Antibody Fv designs against Burkholderia glutaredoxin

The target is a glutaredoxin from Burkholderia, one of a family of small thiol-disulfide redox proteins.

Target sequence: MSAAARFTLYGRGWCHLCDEMRDALAPVAAECSASVDYVDIDADPALVARYDEDVPVLLLDGVEVCRHRFDEARVRGALARRGA

Starting Fv: VH: QVQLVESGGGVVRPGRSLRLSCAASGFTLSDYYMNWVRQAPGKGLEWVAYIYPRSSNGYYRDSVKGRFTISRDDSKNTLYLQMNSLRTEDTAVYYCARGGSYRIGGRRYLYGMDVWGLGTTVTVSS VL: DIVMTQSPLSLSVTPGEPASISCRSSQQLLGHSGFNYLDWYLQKPGHSPQLLIYLVSNRASGVPDRFSGSGSGTEYTLKISRVEAEDVGVYYCMQDLMYPFTFGQGTKLEIK

The site comprises the target loop from R12 to C15, the helix that follows it, the acidic residues D40, D42, D52 and E53, and a loop bearing R69. Antibody residues are marked VH or VL, and unmarked residues belong to the target. Numbering is sequential along each chain and follows no antibody scheme. All structures and effects on binding described here are computed, not measured. Each design is compared with the baseline, the best design up to that point.

Design 1 combines VH Y59F, VH Y109E and VL Y99E. In the starting Fv, VH Y59 lies against R12 and hydrogen bonds to E53, VH Y109 bonds to D23, and VL Y99 touches R12 and bonds to the W14 backbone. The design ranks far worse and yields no reliable model of the complex. Losing the tyrosine hydroxyls and bringing a carboxylate near D23 may both contribute.

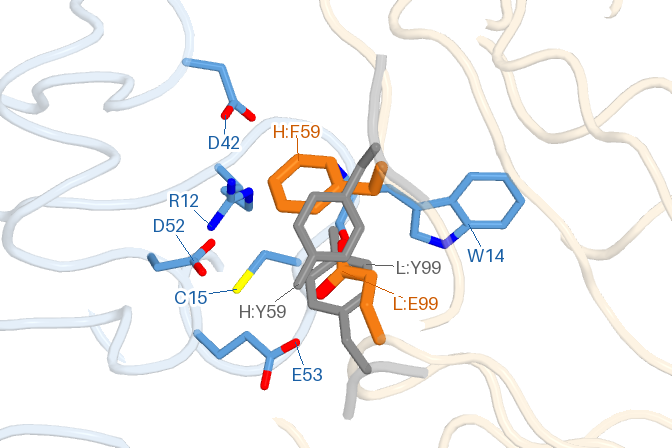
VL Y99E and VH Y59F are overlaid on the baseline pose near R12, W14 and E53, with old side chains gray, new ones orange and target residues blue. The close-ups each come from a single predicted structure, whose polar contacts are dashed; the discussion ignores those that don't recur across predictions.

Design 2 makes the replacements VH L110H, VL G31L and VL F101R. VH L110 and VL F101 both rest against W14, while VL G31 only grazes E20 and R69. Predicted affinity falls steeply, and the Fv cannot be placed with confidence. Polar side chains may suit the W14 indole poorly, or the leucine may crowd its loop, but these effects cannot be separated.

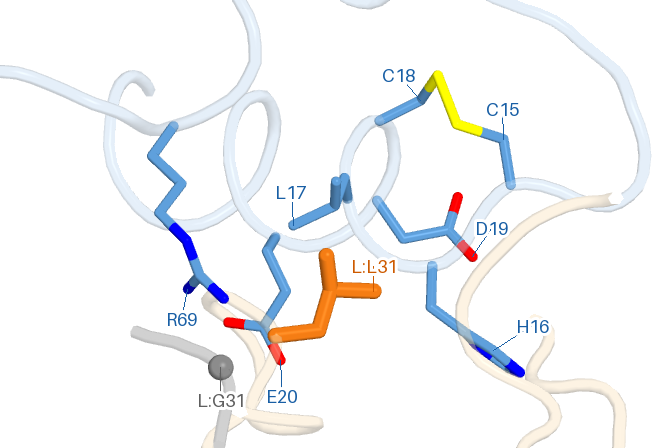
VL G31L is overlaid on the baseline pose beside L17, E20 and R69.

Design 3 pairs VL G31Y with VL L97V. The glycine sits at the edge of E20 and R69, and the leucine makes a nonpolar contact with L17. This design is far inferior by the score, with no dependable pose. A ring may not fit where there was no side chain, and the shorter valine may fail to reach L17.

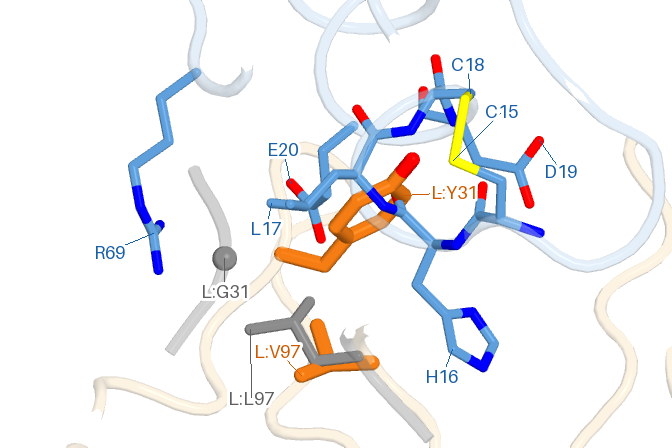
VL G31Y and VL L97V are superimposed on the baseline pose with L17, E20 and R69.

Design 4 introduces VH Y52R, VL S33I and VL Y99K. VH Y52 lies against G13, D40 and D42 and hydrogen bonds to each, VL S33 bonds to E20, and VL Y99 spans R12 and the W14 backbone. The design ranks better and becomes the baseline. VH R52 forms a salt bridge with D40, VL I33 leans on E20, and VL K99 runs alongside W14, bonding to the G13 and W14 backbone. Elsewhere, VH Y33 and VH Y50 gain hydrogen bonds to that same backbone stretch and VL H32 settles against E20, while VH Y59 loses its bond to E53. A closer hold on the target loop may explain the gain, though no single replacement can be credited.

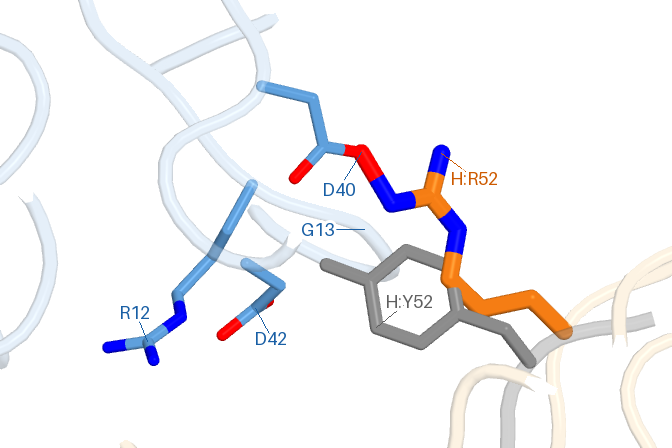
VH Y52R is shown with R12, G13, D40 and D42.

Design 5 adds VH Y59N and VL G31R to this baseline, where the tyrosine lies against R12 and the glycine brushes L17, E20 and R69. Predicted affinity decreases sharply, leaving the pose uncertain. Asparagine offers R12 less surface than a ring does, and the arginine could bring unwelcome bulk and positive charge near R69.

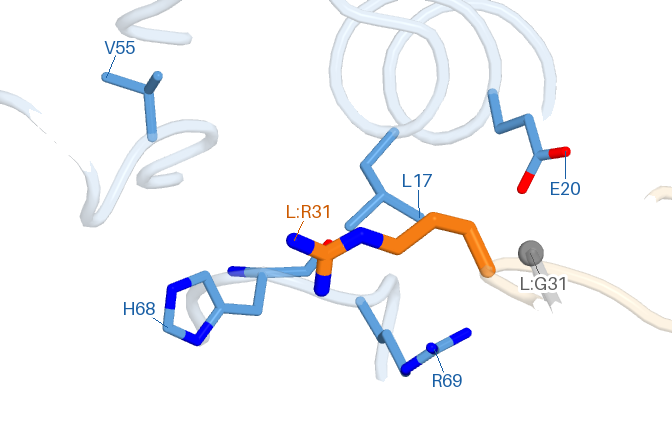
VL G31R is overlaid on the baseline pose among L17, E20, H68 and R69.

Design 6 carries VH L110M, at a contact with W14, and VL G31V, at the light contact with L17, E20 and R69. It ranks far worse and gives no trustworthy complex. Every design with a side chain at VL position 31 has fared badly, suggesting a need for glycine's small size or backbone freedom. Each also carries other replacements, so this remains an inference.

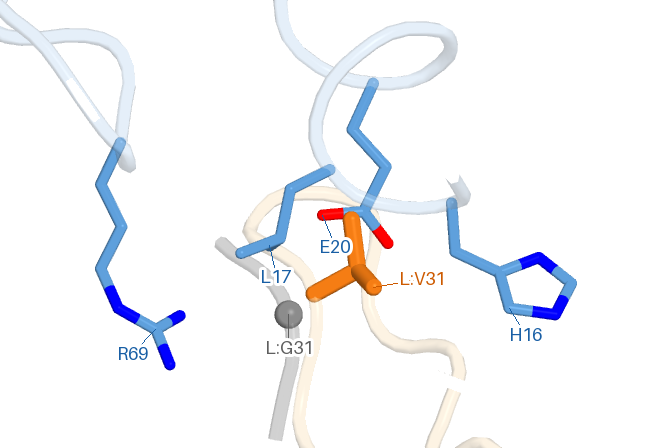
VL G31V is superimposed on the baseline pose near H16, L17, E20 and R69.

Design 7 changes only VL K99R. The lysine lies along W14 and hydrogen bonds to the backbone of G13 and W14. Predicted affinity falls by a large margin. The arginine loses those contacts and sits against the positively charged R12, while VH Y59 shifts from R12 to D42. Since lysine is also positive, the likely issue is where the charge ends up: its compact amine seems to reach a backbone site that the broad guanidinium cannot use.

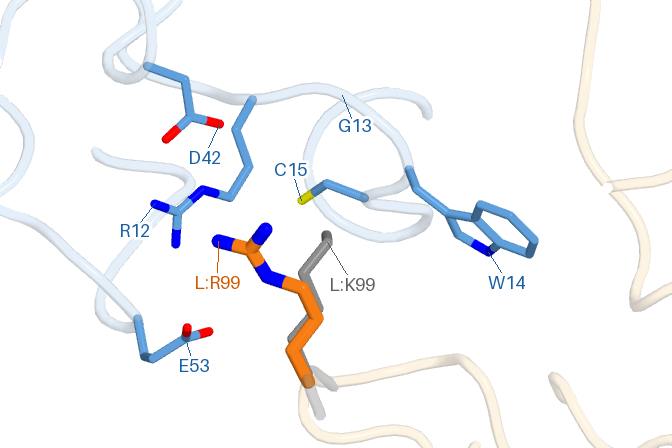
VL K99R is shown with R12, G13, W14 and D42.

Design 8 restores serine with VL I33S, where the isoleucine rests on E20. The ranking is essentially unchanged, and the baseline keeps isoleucine. Serine still touches E20 and regains its hydrogen bonds there. Those bonds appear to bring little net benefit, perhaps because they replace similar ones with water.

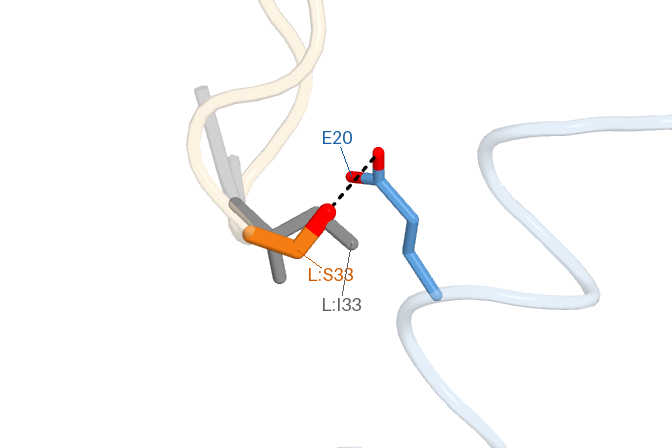
VL I33S is shown beside E20.

Design 9 makes the single replacement VL D96Q. The aspartate hydrogen bonds to W14 and H16 and sits against H16. The result is far inferior by the score, and its pose is unreliable. A short, charged acceptor probably suits the ring NH groups of these residues, whereas glutamine is longer and neutral.

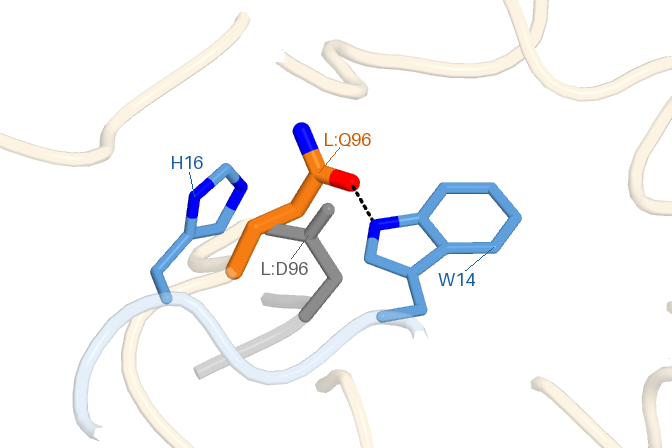
VL D96Q is shown with W14 and H16.

Design 10 returns to tyrosine with VH R52Y, removing the arginine's salt bridge to D40. Predicted affinity rises, and this becomes the baseline. The ring again covers G13, D40 and D42, with hydrogen bonds to both aspartates and the G13 backbone. That broader fit appears to be worth more than the charge pair. Together with design 8, this suggests VL Y99K as the source of the gain in design 4, although it is never tested alone.

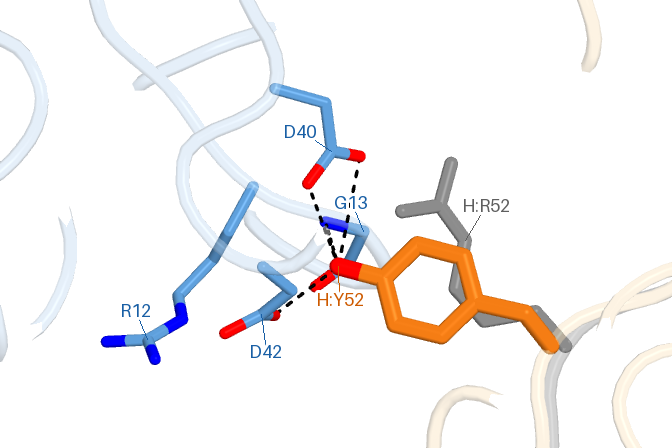
VH R52Y is shown among R12, G13, D40 and D42.

Design 11 combines VH N57D, VL H32F and VL D96R. VH N57 hydrogen bonds to the D42 backbone, VL H32 touches F70 and bonds to E20 through its own backbone, and VL D96 engages W14 and H16. The design ranks much worse, with no credible placement of the Fv. Given design 9, losing VL D96 could be enough, though a new negative charge beside D42 may also hurt.

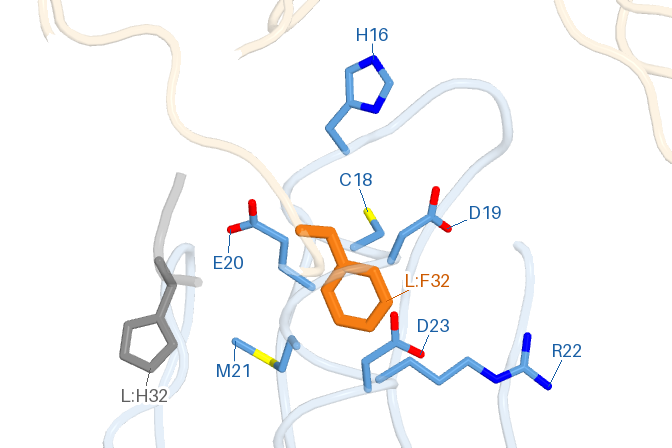
VL H32F is overlaid on the baseline pose near H16, D19, E20 and D23.

Design 12 pairs VL L30E with VL F35I. The leucine's backbone hydrogen bonds to R69, and the phenylalanine makes only glancing contact with E20. The design is superior by the score, and both replacements are carried forward. The new residues make the same contacts as the old, so the contacts do not explain the gain. Longer-range attraction between VL E30 and R69 is possible, but no salt bridge is modelled.

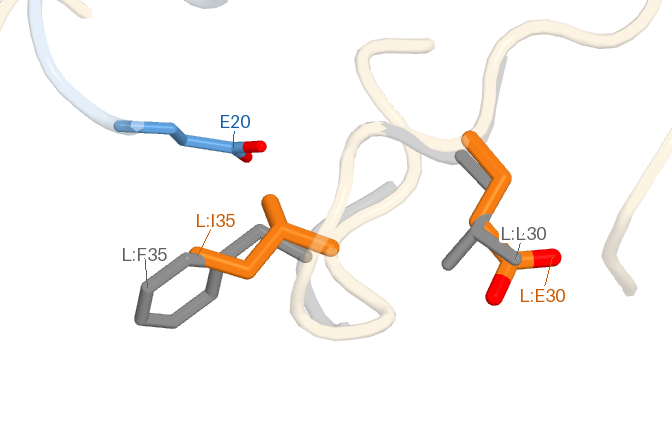
VL L30E and VL F35I are shown with E20.

Design 13 adds a hydroxyl through VL F101Y, on a ring that rests against W14. Predicted affinity decreases greatly. The tyrosine keeps that contact and adds a hydrogen bond to the W14 backbone, but VL K99 no longer lies against W14 and VH N57 loses its bond to the D42 backbone. Making room for the hydroxyl seems to cost the neighbours more than the new bond returns.

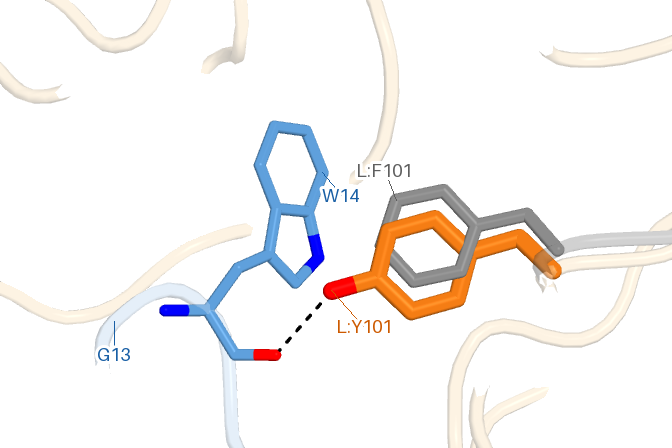
VL F101Y is shown next to G13 and W14.

Design 14 introduces VH Y33N, VH Y59F and VH L110Y. VH Y33 covers G13 and W14, VH Y59 meets R12, and VH L110 flanks W14. It ranks far worse, and no pose can be trusted. Shrinking one neighbour of W14 while enlarging another may distort its pocket, but the individual effects are unknown.

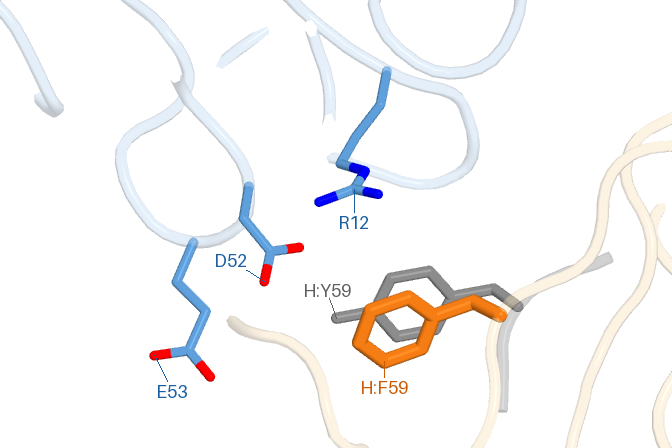
VH Y59F is shown with R12, D52 and E53.

Design 15 combines VH R107A with VL L97F. The arginine forms a salt bridge with D23 while lying against the like-charged R22, and the leucine touches L17. Predicted affinity stays about level, so the baseline stands. The alanine hardly reaches R22, and the phenylalanine keeps the L17 contact. Elsewhere, VL D96 gains contact with W14, VL I33 comes off E20, and VH D62 is no longer close to E53. Relief of repulsion may offset the lost salt bridge, or the replacements may offset each other.

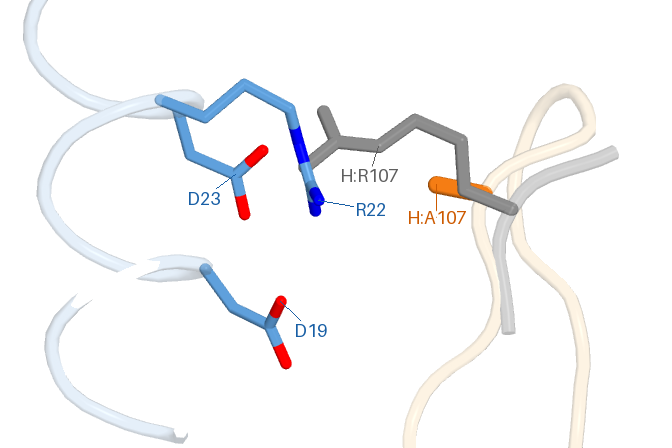
VH R107A is shown with D19, R22 and D23.

Design 12 is the best overall, ranking far better than the start with a confidently predicted interface. It differs from the start by VL L30E, VL S33I, VL F35I and VL Y99K.

Final Fv: VH: QVQLVESGGGVVRPGRSLRLSCAASGFTLSDYYMNWVRQAPGKGLEWVAYIYPRSSNGYYRDSVKGRFTISRDDSKNTLYLQMNSLRTEDTAVYYCARGGSYRIGGRRYLYGMDVWGLGTTVTVSS VL: DIVMTQSPLSLSVTPGEPASISCRSSQQLEGHIGINYLDWYLQKPGHSPQLLIYLVSNRASGVPDRFSGSGSGTEYTLKISRVEAEDVGVYYCMQDLMKPFTFGQGTKLEIK

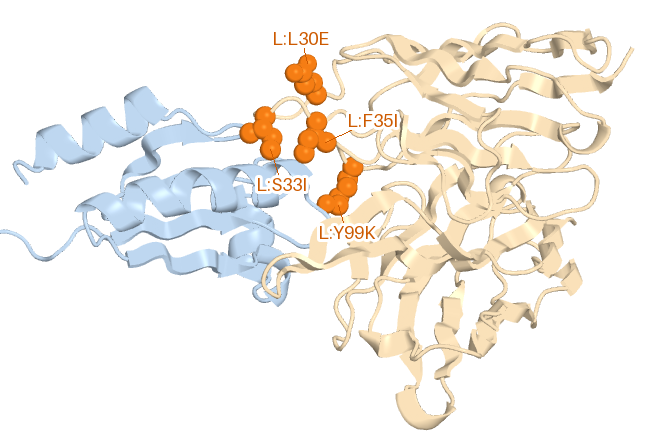
The final complex is shown with the target pale blue, the Fv pale orange and side chains that differ from the start as orange spheres.

The predictions favor a binder that encloses W14 and hydrogen bonds to the backbone around it. VH Y33, VH N35, VH Y50, VH L110 and VL F101 line this largely aromatic and nonpolar pocket. Single replacements give the clearest preferences: phenylalanine over tyrosine at VL 101, lysine over arginine at VL 99 for the G13 and W14 backbone, aspartate over glutamine at VL 96 for W14 and H16, and tyrosine over arginine at VH 52 for G13, D40 and D42.

The models allow more freedom at VL 33, which takes serine or isoleucine, and tolerate VH R107A together with VL L97F. They favor VL E30 and VL I35 as a pair. On the weaker evidence of combined replacements, they also favor keeping VL G31, VH Y59 and VH L110. The changes to avoid, by these predictions, are those that reshape the W14 pocket, put an arginine against R12, or gain an isolated polar bond at the expense of the surrounding fit.